A nanobody against a Bacilli phosphoesterase

The site on this phosphoesterase from Bacilli poses a mixed chemical problem. Greasy helical side chains lie beside charged ones, and the neighbouring strands and loops present backbone groups that need a hydrogen-bond partner once water is displaced. A nanobody has to accommodate all of these at once.

The target sequence is: MEKKIAIISDIHGNHSALEAVFKEIDADPTIEHIYCLGDLIGIGYETNKVLNLLLSHDNVSYVMGNHDEAIIDILAGREPYSRKKEKEHHEWIAAHLDRKYLPFLLSLPTTLSAEYNGKHLFLIHYHLDERGTFLPVDYEPTDKKLDFLYRASNADIVCFGHHHVIHHFKTKKRLYLNPGSLGCYHKPLASYTILTIGNRGEMNIVFREVPYENKEFLQGYIRLNVPDSDYFLKTFHGNQHLKYL

The starting nanobody is: DVQLVESGGGLVHPGGSLRLSCAASGRTSNINVMGWFRQAPGKDREFVAAIRWFRDKAYYADSVQGRFTISRDNDKNSVYLQMNSLKPEDTAVYYCAAHIPSYRGSPSYFFQYWGRGTQVTVSS

Computed backbone of the complex, before any changes:
Amino acid sequence: MEKKIAIISDIHGNHSALEAVFKEIDADPTIEHIYCLGDLIGIGYETNKVLNLLLSHDNVSYVMGNHDEAIIDILAGREPYSRKKEKEHHEWIAAHLDRKYLPFLLSLPTTLSAEYNGKHLFLIHYHLDERGTFLPVDYEPTDKKLDFLYRASNADIVCFGHHHVIHHFKTKKRLYLNPGSLGCYHKPLASYTILTIGNRGEMNIVFREVPYENKEFLQGYIRLNVPDSDYFLKTFHGNQHLKYL
Amino acid sequence: DVQLVESGGGLVHPGGSLRLSCAASGRTSNINVMGWFRQAPGKDREFVAAIRWFRDKAYYADSVQGRFTISRDNDKNSVYLQMNSLKPEDTAVYYCAAHIPSYRGSPSYFFQYWGRGTQVTVSS
């Protein structure tokens, strides 16, 4: 029997975008599971709403992203990786996060593996070095670079996020995909991916973009005095808030 | 299945120390997190400390920060909770817990395996 799963990533505290994607996913009963590739929180500020919506679904599995880790570190009294203004932002997010979610966040694994119709999926927020640290974002990825990074892997498909850009590479060894960012884009479109695995292991990937209303979300950065709002609105949302002035 | 066995509880005076141990056995290869929770009489079970297998990163509740240290055996199957500067408020049954990720079905974000608990009593 054909297997159909959804892959989402980099929600970044954007409840409005997540809600629109989940409405579309929930309308298709043939989608049996959702994989979230990390960065549930950080950057956006609708932290508790995002976590509540995610936990209202019992068919979602997660890996930990770097923003999730930083906020967890702060909540648990550890120094995060982030510095200066980014650290101030993470501290603001942590201060507004309901601590009841701490056990959930602590449980996020670094990687996941799954199998569908004989195909092995490997799920990770981003590529790691030998010490387990996320590599710097590669702005010019290639099939050769990815095959080198995963040369010891037996996965048939590697799913990753972090870059906020859709990736689709097929090599002799495997598929590589990045669904793009659900919550961060320069248009009011939320990204996710449908992966279909047929009975004989044939794989099909459909990248989706769901329109959503972003006015209140973008205006909330200023209304709530989110630290460094201008930077986040410019860098992660393409200054879309200026259209509403 | 994973079995967790706690040891090291006991009676101690305020200001004293105890070291709790938790040995994991069975299908332990995919453990993601192990940790300690505690439950005092008439109260809800509360988080104390956890250590993630990846990079051995430790996390603590505010009430124990600076007094308790969680650590992991190099052989990967045991965790320890060093409890220093103990207070009467630390009196509780301490439970070891473990989380193993699942790719579908059960919630992958809650601890699934629990020990029977070990009593820690801090009194004069």

Nothing here is measured in a laboratory: the structures are computed, and each effect is judged from a prediction of the interface. Numbering is sequential along each chain and follows no antibody scheme. Each candidate is built on the parent sequence, meaning the best design so far, and compared with it.

Candidate 1. R52K changes a CDR2 arginine that rests against the target's Met64 and hydrogen bonds to Thr110 and to the backbone of Leu106 and Leu108. In silico, the variant's affinity declines relative to the parent sequence, which stays in place. The lysine variant has no reliable docked arrangement to inspect. Since the charge is kept, the likely loss is the flat guanidinium group, which can reach several acceptors over a wider span than lysine's amine.

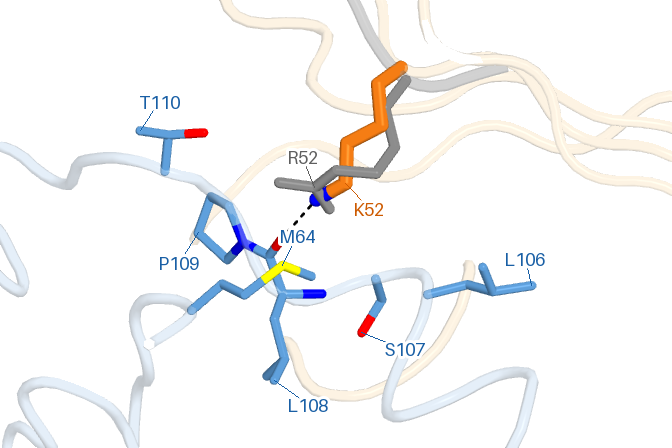
R52K near target Met64, Leu106, Leu108 and Thr110, with the old side chain gray, the new one orange and the target's residues blue. In every panel, a dashed line is a polar contact in that particular model; some don't hold up in repeat predictions, and the text doesn't count them.

Candidate 2. W53V/A58P/Y103S makes three edits. In CDR2, Trp53 has no stable contact and Ala58 only grazes the target's Arg78. In CDR3, Tyr103 lies against the target's Ala114 and bonds through its backbone to His33, Tyr35 and Ser61. The combination is likely to be strongly beneficial for binding, and it becomes the parent sequence. Val53 still has no lasting contact, while the backbone of Pro58 bonds to target Arg78. Ser103 keeps the His33, Tyr35 and Ala114 contacts, gives up Ser61 and bonds to the backbone of target Ser113. The binder's Arg104 gains a bond to the target's Glu115 backbone, though its Arg52 and His99 lose their bonds to target Thr110 and Ser107, respectively. Serine may seat CDR3 better against the strands and proline may stiffen CDR2, but the credit cannot be divided among the three edits.

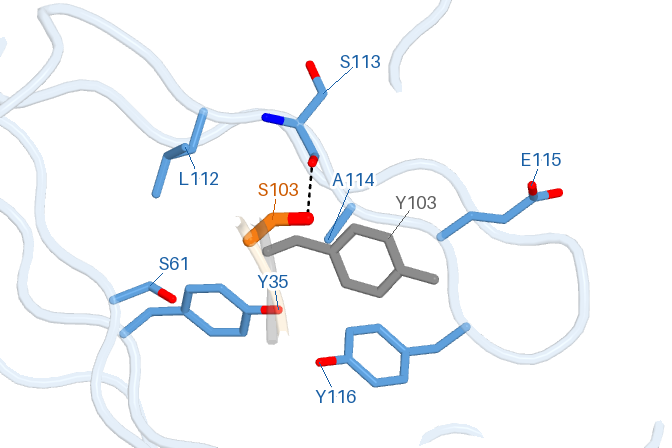
Y103S with target Tyr35, Ser61 and the stretch from Leu112 to Tyr116.

Candidate 3. R52E reverses the charge of the binder's Arg52, which now lies against target Leu106 and bonds to the backbone of Leu106 and Leu108. If you make this edit, predicted binding drops steeply, so the parent sequence stands. No trustworthy complex emerges. Backbone carbonyls need donors, and a carboxylate offers none. Taken with the lysine result, this suggests that the position needs arginine's particular arrangement of donors.

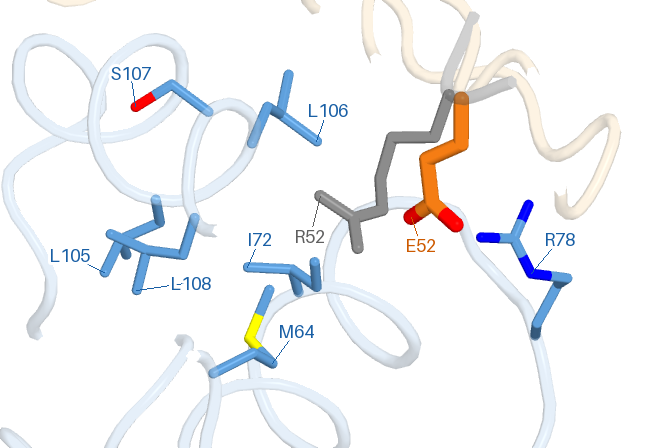
R52E laid onto the earlier design's pose, near target Met64, Ile72, Arg78, Leu106 and Leu108.

Candidate 4. F54I replaces a CDR2 phenylalanine that has no consistent target contact in the current parent sequence. With this edit, binding is likely to be better, and Ile54 is carried forward. The isoleucine makes no consistent contact either, and the binder's Tyr109 loses its packing against target Phe104. The contacts do not explain the gain, although an effect on the shape of CDR2 is possible.

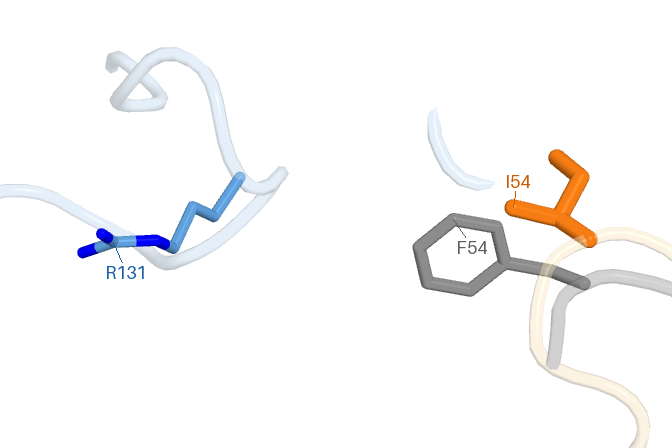
F54I with the target's Arg131.

Candidate 5. R104Q neutralizes a CDR3 arginine that bonds to the target's Glu115 backbone and both bonds to and lies against Tyr116. Computed affinity falls relative to the parent sequence, and the edit is dropped. Gln104 keeps the backbone bond and touches target Ala114 and Tyr116, but the hydrogen bond to Tyr116 is gone. The binder's Ser103 also loses its packing on Ala114, and new contacts from its Arg55 and Tyr109 do not compensate. Arginine's reach, or its charge beside a target glutamate, probably suits this strand better.

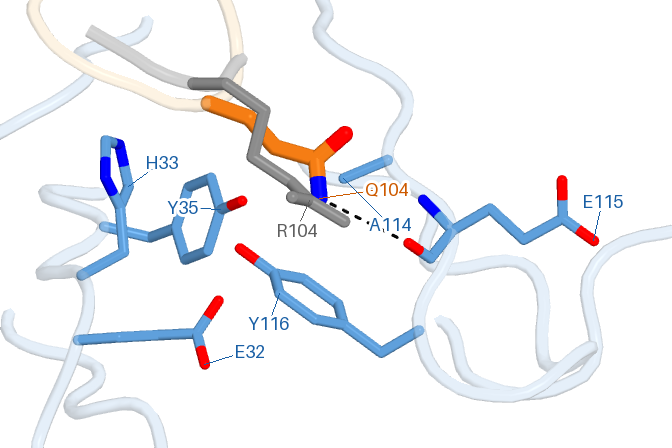
R104Q with target Glu32, His33, Ala114, Glu115 and Tyr116.

Candidate 6. D56N removes the charge from a CDR2 aspartate that has no persistent contact with the target. The edit is likely to be neutral for binding, and the parent sequence is unchanged. Asn56 is just as unengaged, so swapping an acid for a similarly sized amide presumably matters little here.

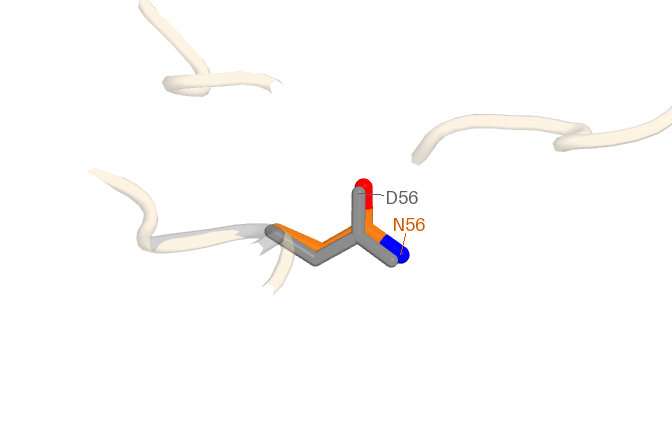
D56N, with no target residue close enough to be drawn.

Candidate 7. S103L puts a larger, nonpolar side chain in place of the binder's Ser103, which bonds to target His33, Tyr35 and Ser113 and touches Ala114. Make this edit and modelled binding goes down sharply, so serine stays. Leu103 packs against target Tyr35, Leu112 and Ala114, but only the hydrogen bond to His33 survives, and the binder's Arg104 loses its bond to the target's Glu115 backbone. Leucine lacks the hydroxyl, and its bulk probably pushes the loop out of register. The added hydrophobic contact appears to be a poor trade for those bonds.

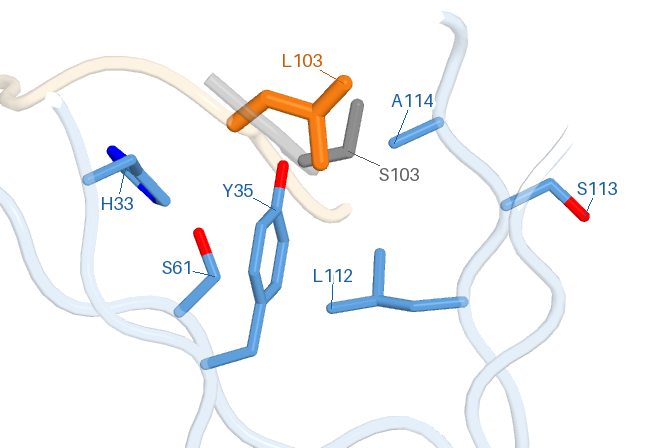
S103L among target His33, Tyr35, Leu112, Ser113 and Ala114.

Candidate 8. P101D alters the CDR3 proline that sits against the target's Pro109. If it is made, binding is likely to be much poorer, and the parent sequence is retained. The variant cannot be placed on the target with confidence. Aspartate would bring a charge to a nonpolar contact and free a backbone that proline restrains, and either could be responsible.

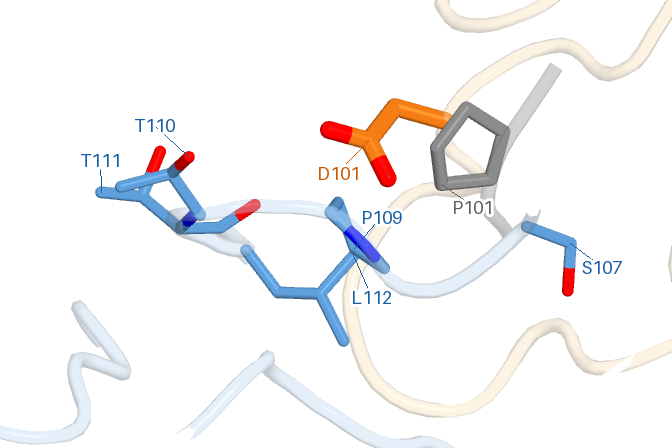
P101D laid onto the earlier design's pose, near target Ser107, Pro109, Thr110 and Leu112.

Candidate 9. H99L changes the histidine at the base of CDR3, which rests on the target's Ser107. In silico, affinity falls far below that of the parent sequence, and the edit is discarded. No dependable binding mode is found. One packing contact hardly explains so large an effect, so the flat, polar ring may also support the conformation of CDR3.

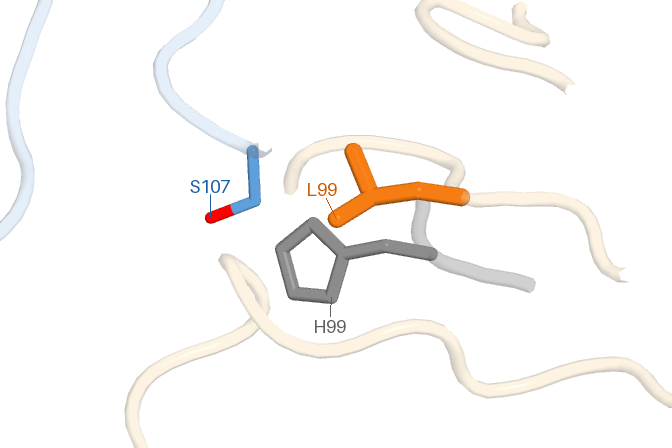
H99L beside the target's Ser107.

Candidate 10. R52K/P58T/P101S changes three binder residues: Arg52, bonded to the backbone of target Leu106 and Leu108; Pro58, whose backbone bonds to target Arg78; and Pro101, which touches target Pro109. The set is likely to be highly detrimental to binding and is not adopted. The prediction settles on no convincing complex. R52K was already unfavorable alone in the starting design, and removing two prolines may loosen both loops, but their separate shares are unknown.

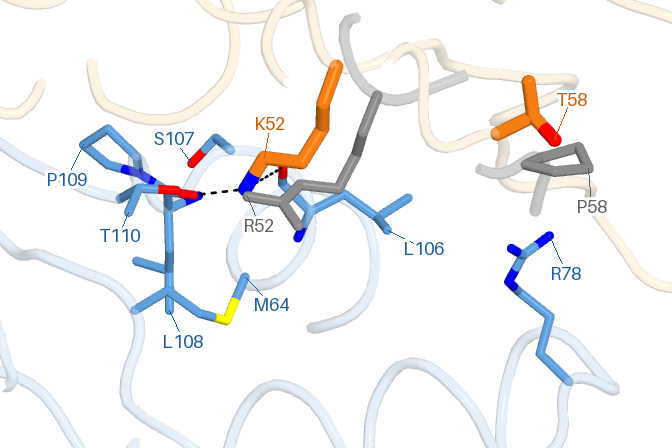
R52K and P58T with target Met64, Arg78, Leu106, Leu108 and Thr110.

Candidate 11. G105T adds a side chain to a CDR3 glycine that only brushes the target's His33, Asp58, Val60 and Ser61. If you make this edit, expected binding goes up, and the variant becomes the parent sequence. The backbone of Thr105 bonds to target Ser61. The binder's Ser106 gains a bond to the target's Asn59 backbone, and its Val33 now packs against target Leu106. Because threonine's own bond comes from the main chain, its branched side chain probably helps by holding the loop in a suitable shape.

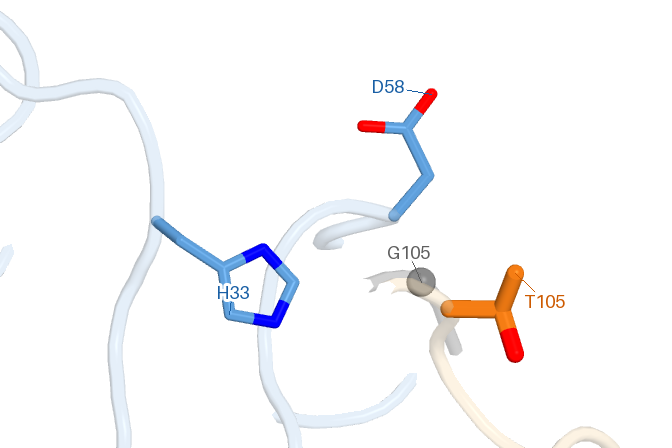
G105T near the target's His33 and Asp58.

Candidate 12. F111V shrinks the CDR3 phenylalanine that lies against the target's Pro103. With this change, binding is likely to be far weaker, so Phe111 remains. Val111 makes no lasting contact, and the binder's Phe110 touches Pro103 instead. The binder's Val33 also comes away from target Leu106 and Ser107, and its Tyr109 from target Lys100. Aromatic rings stack well on proline, and valine seems too short to support this part of the interface.

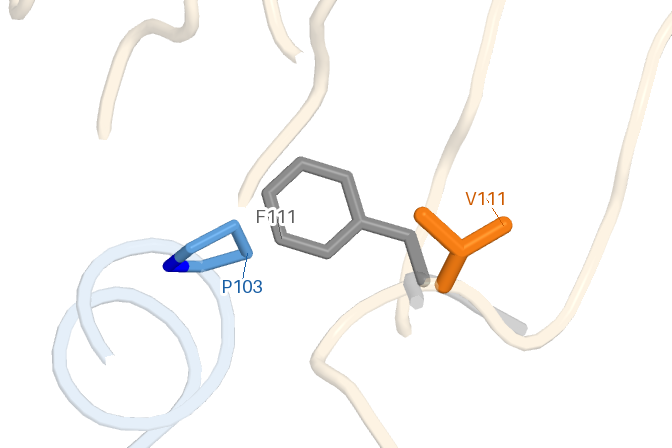
F111V with the target's Pro103.

Candidate 13. S106H enlarges a CDR3 serine that touches target Asp58 and bonds to the backbone of Asp58, Asn59 and Val60. The variant's computed affinity declines, and the parent sequence is kept. His106 retains only the Asp58 contacts. The binder's Ser103 loses its bond to target Ser113, and its Val33 leaves target Leu106. A small hydroxyl can evidently tuck into this target loop, whereas an imidazole is probably too large.

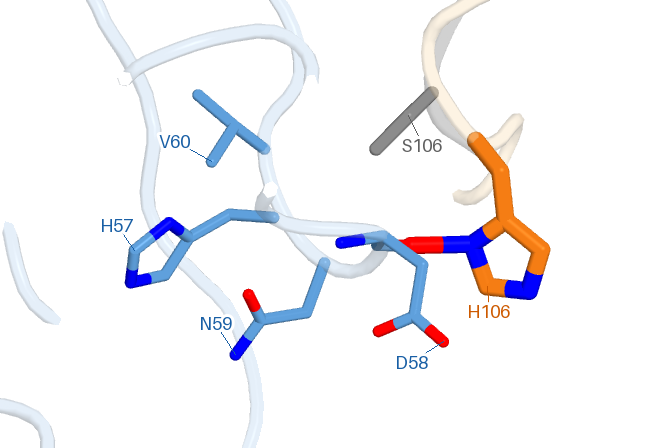
S106H beside target His57, Asp58, Asn59 and Val60.

Candidate 14. F111Y adds a hydroxyl to the binder's Phe111, the ring resting on target Pro103. This is likely to be neutral for binding, and phenylalanine is kept. Tyr111 preserves the packing, bonds to the Pro103 backbone and reaches target Ser107, while the binder's Val33 loses touch with target Leu106. Alongside the valine result, this suggests that the ring is what counts. The extra bond may only repay the cost of taking the hydroxyl out of water.

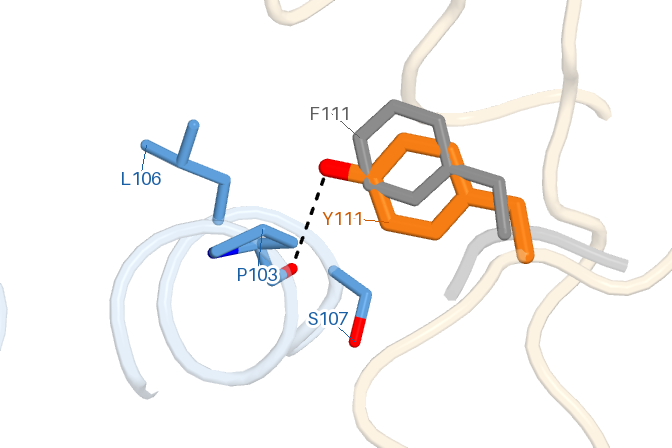
F111Y with target Pro103, Leu106 and Ser107.

Candidate 15. V33Y places a large aromatic residue in CDR1, where valine packs against the target's Leu106 and Ser107. Make this edit and predicted binding drops heavily, leaving the parent sequence as it is. The variant has no credible docked position. Valine already reaches the target helix, so tyrosine most likely has too little room.

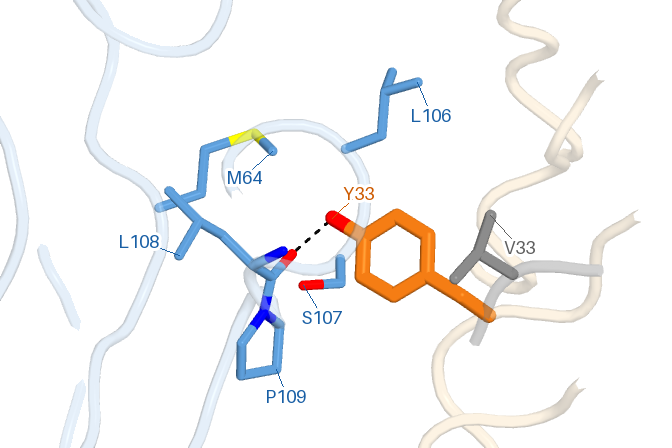
V33Y near target Met64 and Leu106 through Pro109.

Candidate 16. R55K shortens a CDR2 arginine that bonds to the backbone of the target's Arg131. If this edit is made, binding is likely to be comparable, and the parent sequence is retained. Lys55 only skims Arg131. The lost bond appears to be worth little, perhaps because it lies at the rim of the interface, where water can replace it.

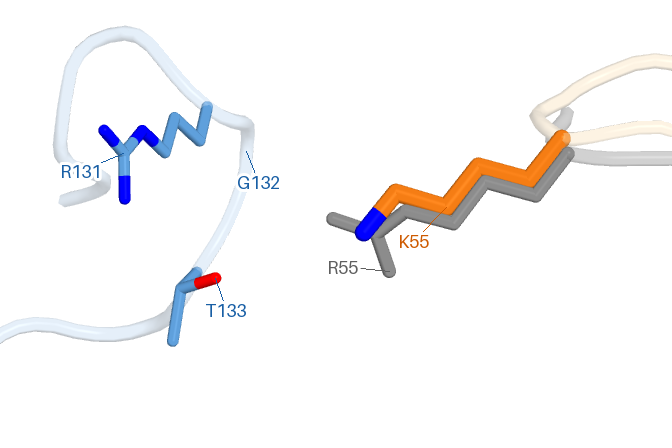
R55K with target Arg131, Gly132 and Thr133.

The best design overall is candidate 11, which carries W53V/F54I/A58P/Y103S/G105T. Its interface is modelled with confidence, and it is predicted to bind far better than the starting nanobody.

Its sequence is: DVQLVESGGGLVHPGGSLRLSCAASGRTSNINVMGWFRQAPGKDREFVAAIRVIRDKPYYADSVQGRFTISRDNDKNSVYLQMNSLKPEDTAVYYCAAHIPSSRTSPSYFFQYWGRGTQVTVSS

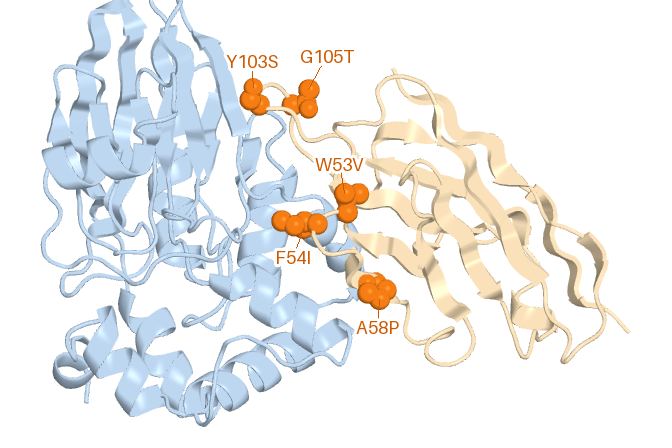
The whole final complex, with the target pale blue, the binder pale orange and the side chains that differ from the start as orange spheres.

For this target, the predictions favor a close fit around the stretch from Pro103 to Pro109. On the binder, that means arginine at 52 to bond to the target's Leu106 and Leu108 backbone, compact valine at 33, histidine at 99, proline at 101 and an aromatic ring at 111. Along the target's strands and the Asp58 loop, they favor small hydroxyl side chains at binder positions 103 and 106, arginine at 104 and threonine over glycine at 105.

The final model also has salt bridges from the binder's Arg52 to target Glu69, from its Lys57 to Glu69 and Asp73, and from its Asp62 to Arg99, while its Tyr59 lies across target Ile72, Ala76, Arg78 and Leu106. Lys57, Tyr59 and Asp62 are never varied, so their importance is untested. Binder positions 55 and 56 tolerate conservative edits, isoleucine is preferred to phenylalanine at 54, and Val53 and Pro58 are supported only as part of a combination. The predictions argue against extra bulk at 33, 103 or 106, an acid at 52 or 101, leucine at 99, loss of the ring at 111, and treating lysine as a substitute for Arg52.